The target was a DUF2283 domain-containing protein from an Acidimicrobiia bacterium. Its site comprised the N-terminal strand, neighboring strands and loops, and part of the C-terminal tail. No experiments were involved: all structures and binding outcomes were computational predictions.

Target sequence: MIFSYDYDADALYIEITDSPVARTRQFDEGTMVDLDESGEVVGIEVLRPARAWPLKVIRASYELPDGDARILDSLWAQDPPRPYPFTRPPAFVS

Starting nanobody: QVQLVESGGGLVQAGGSLRLSCAASGFTFSNAIRAWYRQAPGKEREWVAAILRLSGGTRYADSVKGRFTISRDNAKNTVYLQMNSLKPEDTAVYYCNVNYWTVDSPPEDYWGQGTQVTVSA

This is the structural model for those sequences.
Amino acid sequence: MIFSYDYDADALYIEITDSPVARTRQFDEGTMVDLDESGEVVGIEVLRPARAWPLKVIRASYELPDGDARILDSLWAQDPPRPYPFTRPPAFVS
Amino acid sequence: QVQLVESGGGLVQAGGSLRLSCAASGFTFSNAIRAWYRQAPGKEREWVAAILRLSGGTRYADSVKGRFTISRDNAKNTVYLQMNSLKPEDTAVYYCNVNYWTVDSPPEDYWGQGTQVTVSA
């Protein structure tokens, strides 16, 4: 499972598989699920991922690999949600 | 090792067009969010555009909306920036960017070396 984030767009992509995308389903204004031709999850696009986005609904709608599902639940199970690693790393030295 | 290489910069008159390319190697994450940034002399680096997904997932800075178009070709692992109606204010070094990580690694920013765009009045 691979994460990609753009700090200025505040947009996250979670890649589950590298299969070609056949269709996309919108779950809310900032949450999209990409599916392959077999209906398996390719990835999830999340705008403003520190907010409460519908991860539980997505997990109820689609089977994710068990290891990936546990990691996602752990990352967003905190209260309040912690956006780490969605903060640009502080190791930048100009 | 991840490498990003920008190309397509140059000197152009105001009102002209350029197409920048960013070829990536060392990763095959086709759905990684890819972005363009620019930095003019004496200014901070400025976000320009991002492509979130192959279809429909693009974002632009207000200063370039309607003039610039970001696109991607996943087969070539390449991202493009089509720049139309160029202005002298667009003069900068343009950098492509990807940020990604796995559960076992911290987030890392990857940057190209940049390509110069110079727009003359």

The nanobody's CDR3 paired with the target's backbone at F3 and Y5, while CDR1 covered target Y13 and CDR2 reached the target's acidic D34 and E45. Each mutant was compared with the parent sequence, the best design up to that point. Numbering is sequential along each chain, and residues belong to the binder unless assigned to the target.

## Mutant 1: N31D

N31D in CDR1 scored far below the parent sequence. N31 had rested against target Y13, whereas the mutant could not be placed reliably. An added negative charge near target E15 may have been unwelcome.

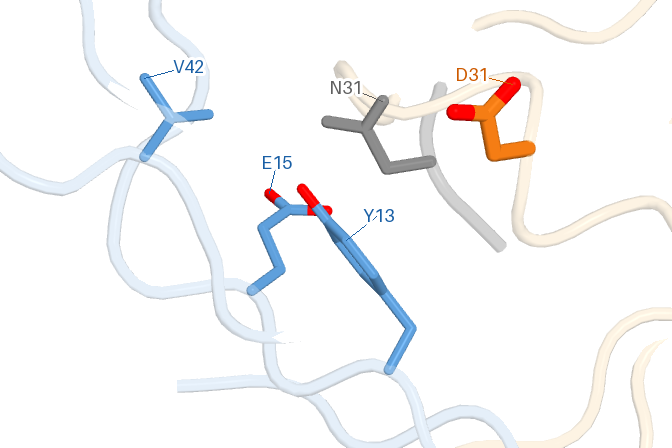
N31D with target Y13, E15 and V42 (old side chain gray, new orange, target blue). Throughout, dashed lines are the polar contacts of just the one model drawn; only those that persist from model to model count as bonds in the text.

## Mutant 2: A50Q and N99F

Together, A50Q and N99F were strongly disfavored by the calculation. A50 had only grazed target D6, but N99 had made backbone hydrogen bonds to target S4 and Y5. No dependable complex emerged, and either larger side chain could have caused crowding.

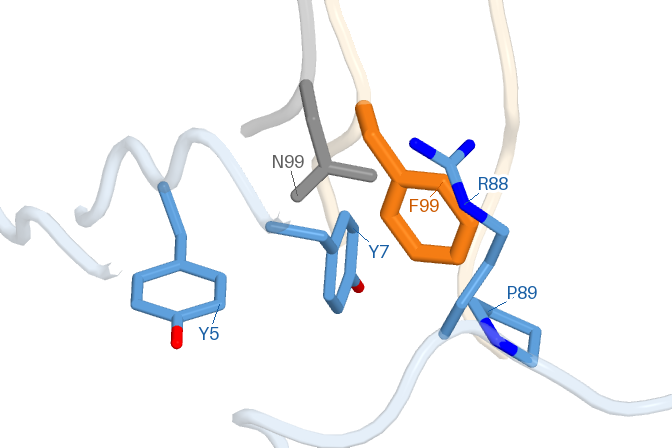
N99F laid onto the earlier pose, with target Y5, Y7, R88 and P89.

## Mutant 3: F29H

Predicted binding was weaker with F29H in CDR1. Phenylalanine had spanned target I2, S4, Y13 and E15; histidine kept only the I2 contact and a hydrogen bond to E15. That bond apparently could not replace the broad coverage of a nonpolar ring.

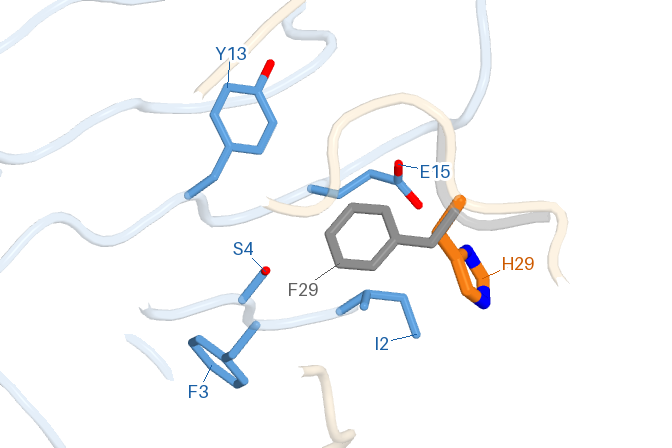
F29H beside target I2, S4, Y13 and E15.

## Mutant 4: N31I and D109S

N31I with D109S scored about level with the parent sequence, which was retained. I31 reached target E15 as well as Y13, but F29 lost both, and S109 gave up the salt bridge to target R88. Gains and losses may have canceled.

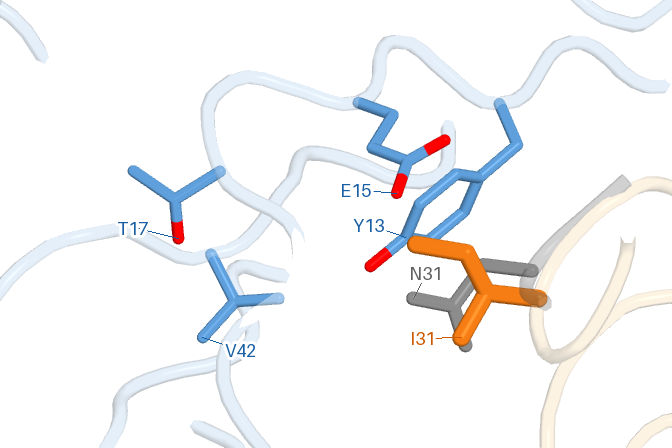
N31I with target Y13, E15, T17 and V42.

## Mutant 5: F29Y

F29Y made the nanobody less likely to bind, by the model. Tyrosine still touched target I2 but lost target S4, Y13 and E15. As with histidine, a more polar ring seemed to fit this patch poorly.

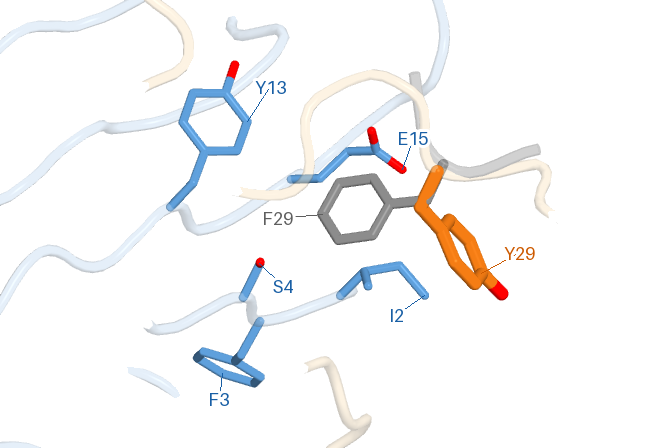
F29Y beside target I2, S4, Y13 and E15.

## Mutant 6: N99V

With N99V in CDR3, predicted binding was much weaker. Asparagine had joined the target's first strand and leaned on target Y7; the mutant had no reliable placement. Valine's branching close to the backbone may have fitted badly there.

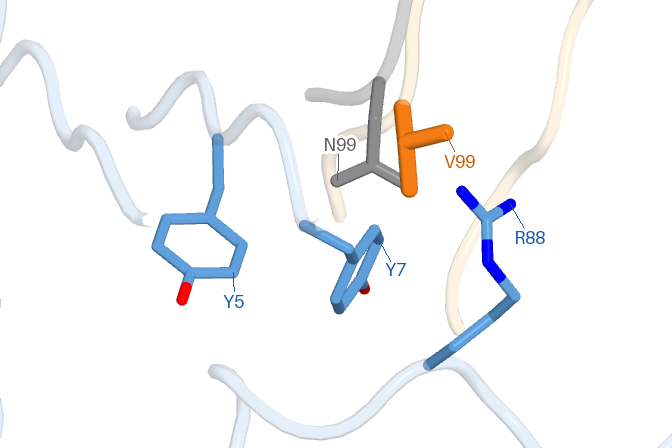
N99V laid onto the earlier pose, with target Y5, Y7 and R88.

## Mutant 7: D109G

D109G in CDR3 scored above the parent sequence and was carried forward. The salt bridge to target R88 disappeared, while new hydrogen bonds linked R53's backbone to target E45 and N99 to the backbone of target Y5. Glycine's flexibility may have let the loop settle better.

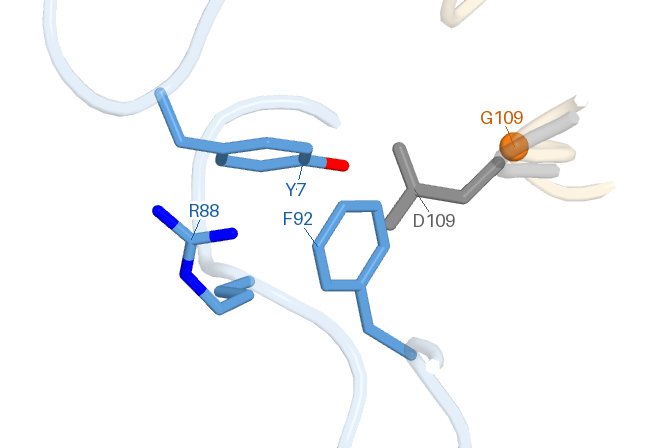
D109G with target Y7, R88 and F92.

## Mutant 8: Y100F

Y100F in CDR3 left predicted binding essentially unchanged and was not kept. Either ring lay against target I2 and S4, suggesting that the hydroxyl contributed little.

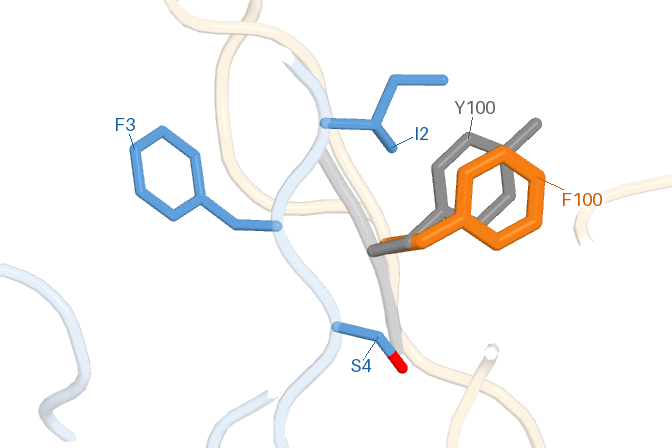
Y100F beside target I2, F3 and S4.

## Mutant 9: T102M

The calculation favored T102M in CDR3, and it entered the parent sequence. Threonine had only brushed target M1 and I2, whereas methionine settled against I2. A longer, nonpolar side chain plausibly suited that aliphatic neighbor.

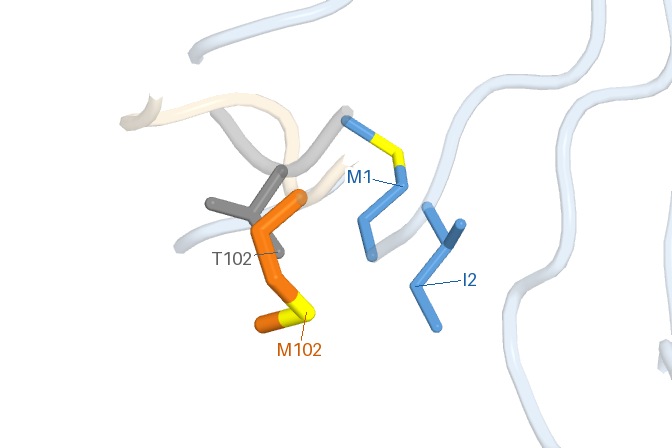
T102M beside target M1 and I2.

## Mutant 10: N99V

N99V, now alongside G109 and M102, scored far below the parent sequence. Valine kept the backbone pairing with target Y5 and touched target Y7 and F92. However, the bond to target S4 and the side-chain bond to target Y5's backbone were gone, and nonpolar contact apparently could not compensate.

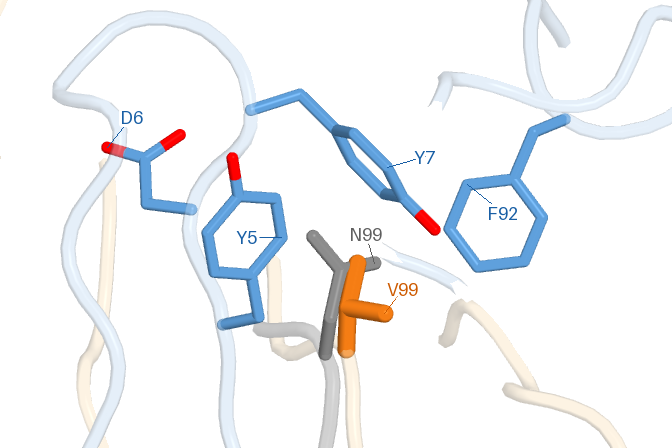
N99V with target Y5, D6, Y7 and F92.

## Mutant 11: G57S

The calculation was indifferent to G57S in CDR2, so glycine stayed. It had made no lasting contact, and serine merely skimmed target M32 and E45, probably too lightly to matter.

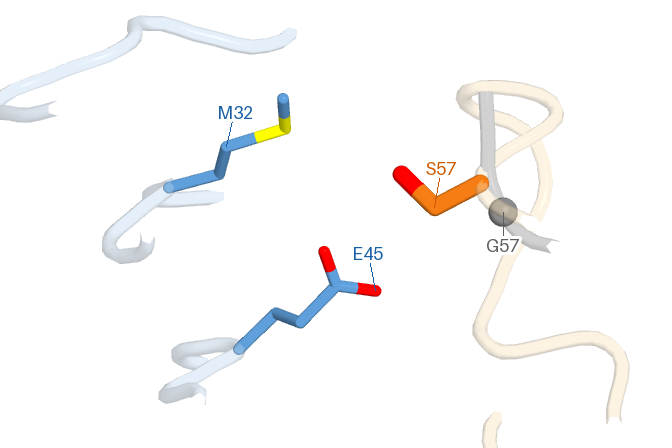
G57S near target M32 and E45.

## Mutant 12: Y100F

Y100F, this time next to M102, scored about the same as the parent sequence and was set aside. Phenylalanine added target S4 to tyrosine's contact with target I2, while W101 lost target F86, perhaps an even trade.

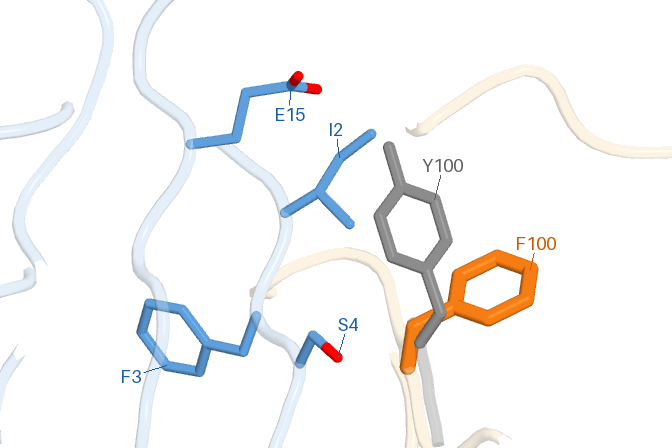
Y100F with target I2, F3, S4 and E15.

## Mutant 13: P107S

By the model, P107S in CDR3 was far less likely to bind. Both residues only grazed target Y7, but M102 lost target I2 and V103 lost its backbone bond to target M1. Proline's rigidity may have held the loop in position.

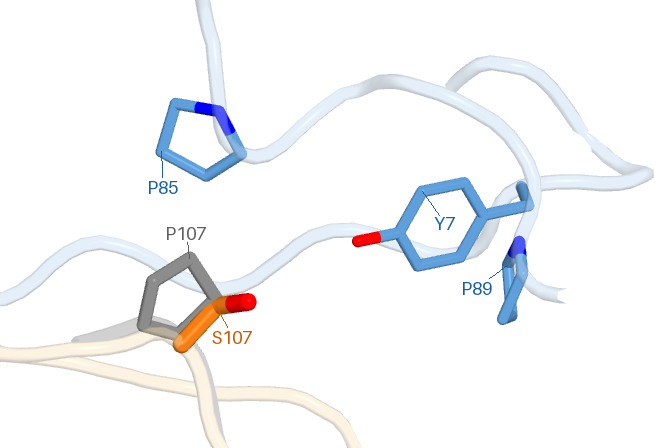
P107S with target Y7, P85 and P89.

## Mutant 14: S55G

Predicted binding was stronger with S55G in CDR2, and the replacement was kept. Serine had scarcely reached target M32, and glycine made no lasting contact. The contacts did not explain the gain, though glycine may have eased a turn.

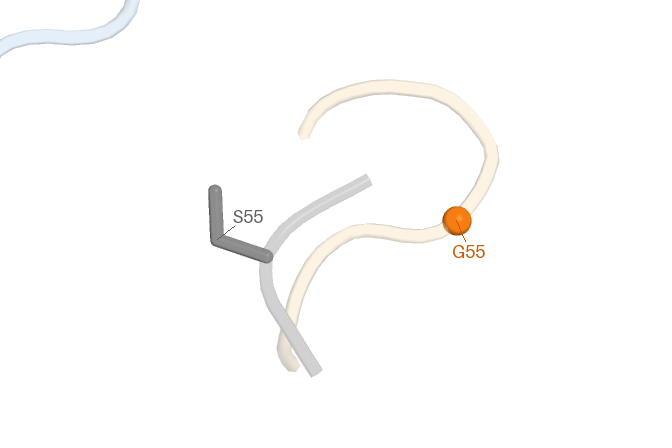
S55G, with the old binder laid onto the new pose.

## Mutant 15: N97T

N97T, at the base of CDR3, was heavily disfavored by the calculation. Neither residue held a target contact, although I33 lost target D6 and Y100 lost target I2. The effect was presumably indirect, perhaps through loop shape.

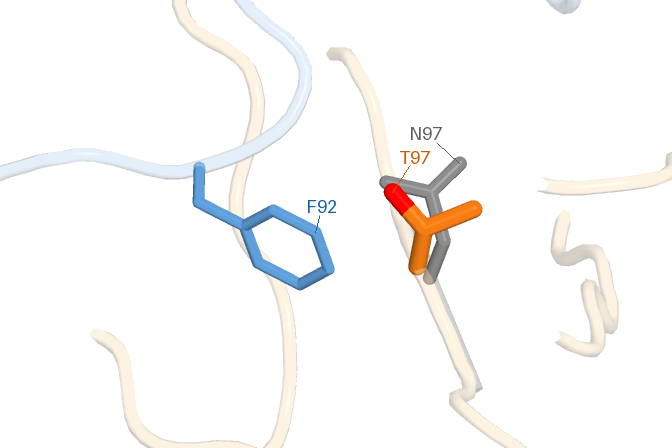
N97T near target F92.

## Mutant 16: Y100F and V103A

Y100F combined with V103A scored above the parent sequence, and both were carried forward. F100 kept target I2 and S4. A103 retained the backbone bond to target M1 and contact with target M1 and F3, losing target I71. Y100F's earlier neutrality hinted at a role for alanine, but V103A was never tested alone, and the contacts offered no clear reason.

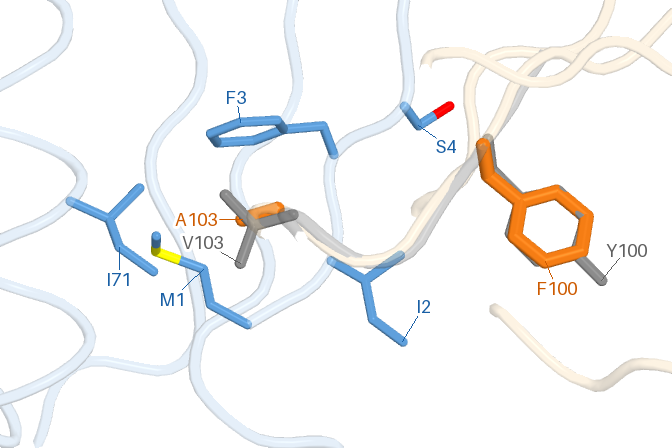
V103A and Y100F with target M1, I2, F3, S4 and I71.

## Mutant 17: N99M and M102W

Predicted binding became much weaker with N99M and M102W. M99 kept its backbone bonds but lost the side-chain bond to target Y5 and contact with target Y7. W102 still touched target I2, and the binder shifted. This echoed other replacements of N99, though tryptophan's bulk could also have contributed.

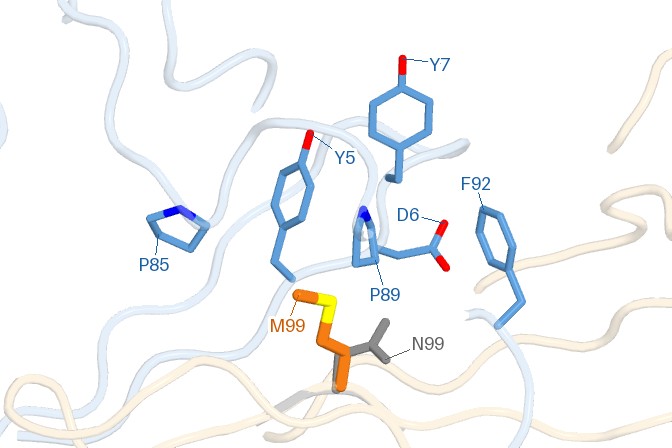
N99M with target Y5, D6, Y7 and F92.

## Mutant 18: N31D

N31D, repeated on the updated parent sequence, scored below it. Aspartate preserved the contact with target Y13, while I33 lost target D6. Since the two side chains are similar in shape, added charge near an acidic surface was a plausible cause.

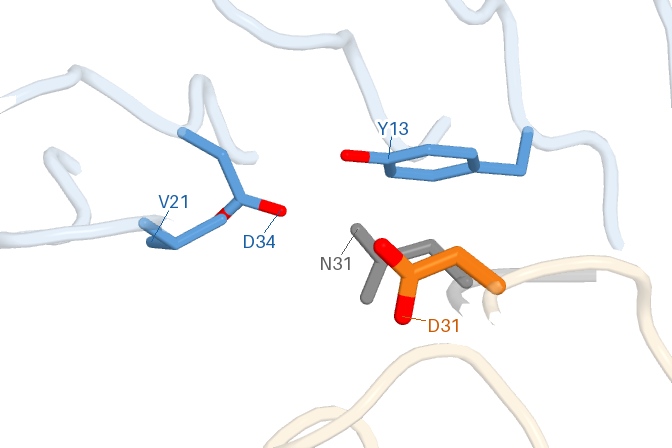
N31D with target Y13, V21 and D34.

## Mutant 19: N31F and I33M

The calculation disfavored N31F paired with I33M. F31 extended beyond target Y13 to I2 and E15, and M33 exchanged target D6 for Y13. R53 lost its salt bridge to target E45, possibly through crowding, but neither replacement could be singled out.

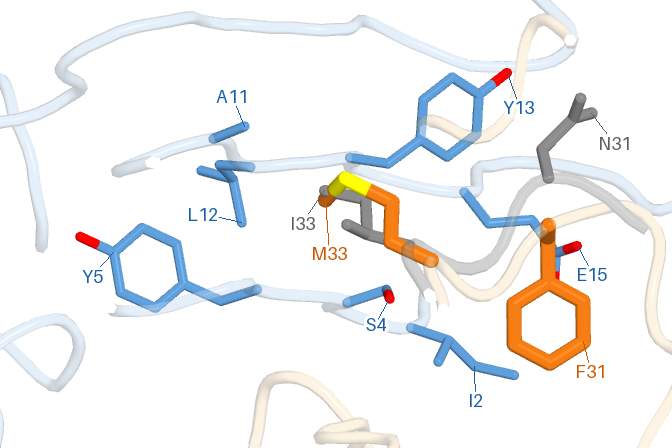
I33M and N31F with target I2, A11, L12, Y13 and E15.

## The final design and its interface

The best design was mutant 16, carrying S55G, Y100F, T102M, V103A and D109G. It scored far above the starting nanobody, with a confidently predicted interface.

Final sequence: QVQLVESGGGLVQAGGSLRLSCAASGFTFSNAIRAWYRQAPGKEREWVAAILRLGGGTRYADSVKGRFTISRDNAKNTVYLQMNSLKPEDTAVYYCNVNFWMADSPPEGYWGQGTQVTVSA

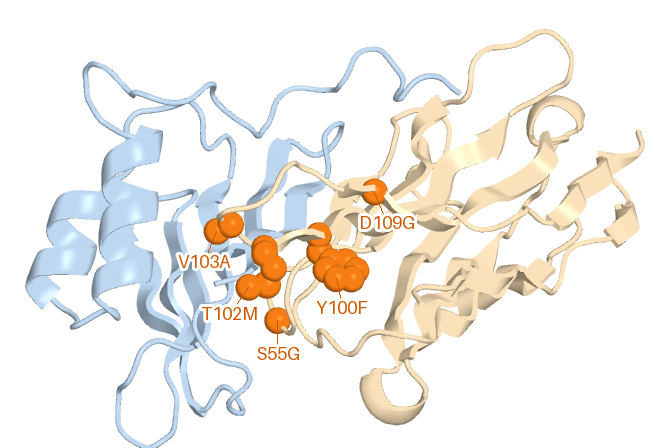
The final complex, target pale blue and binder pale orange, with changed side chains as orange spheres.

The predictions favored a CDR3 running along the target's N-terminal segment, with N99, W101 and A103 bonding backbone to backbone with target Y5, F3 and M1, respectively. Asparagine was preferred at 99, probably for its polar amide. Nonpolar side chains accompanied this pairing: either aromatic ring tried at 100, methionine at 102, and the untested W101 against target F3, Y5 and F86.

Elsewhere, the calculation favored phenylalanine at 29 and neutral asparagine over aspartate at 31, with I33 covering target A11 and L12. R53 paired with target D34 and E45, and framework Y37 and W47 hydrogen-bonded to target D8 and D6, although these three binder positions were never varied.

Loop shape also appeared to matter, with glycine favored at 55 and 109, asparagine at 97 and proline at 107. The predictions argued against hydrophobic replacements at 99, more polar rings at 29, negative charge at 31, and assuming that a loop residue with little target contact was free to change.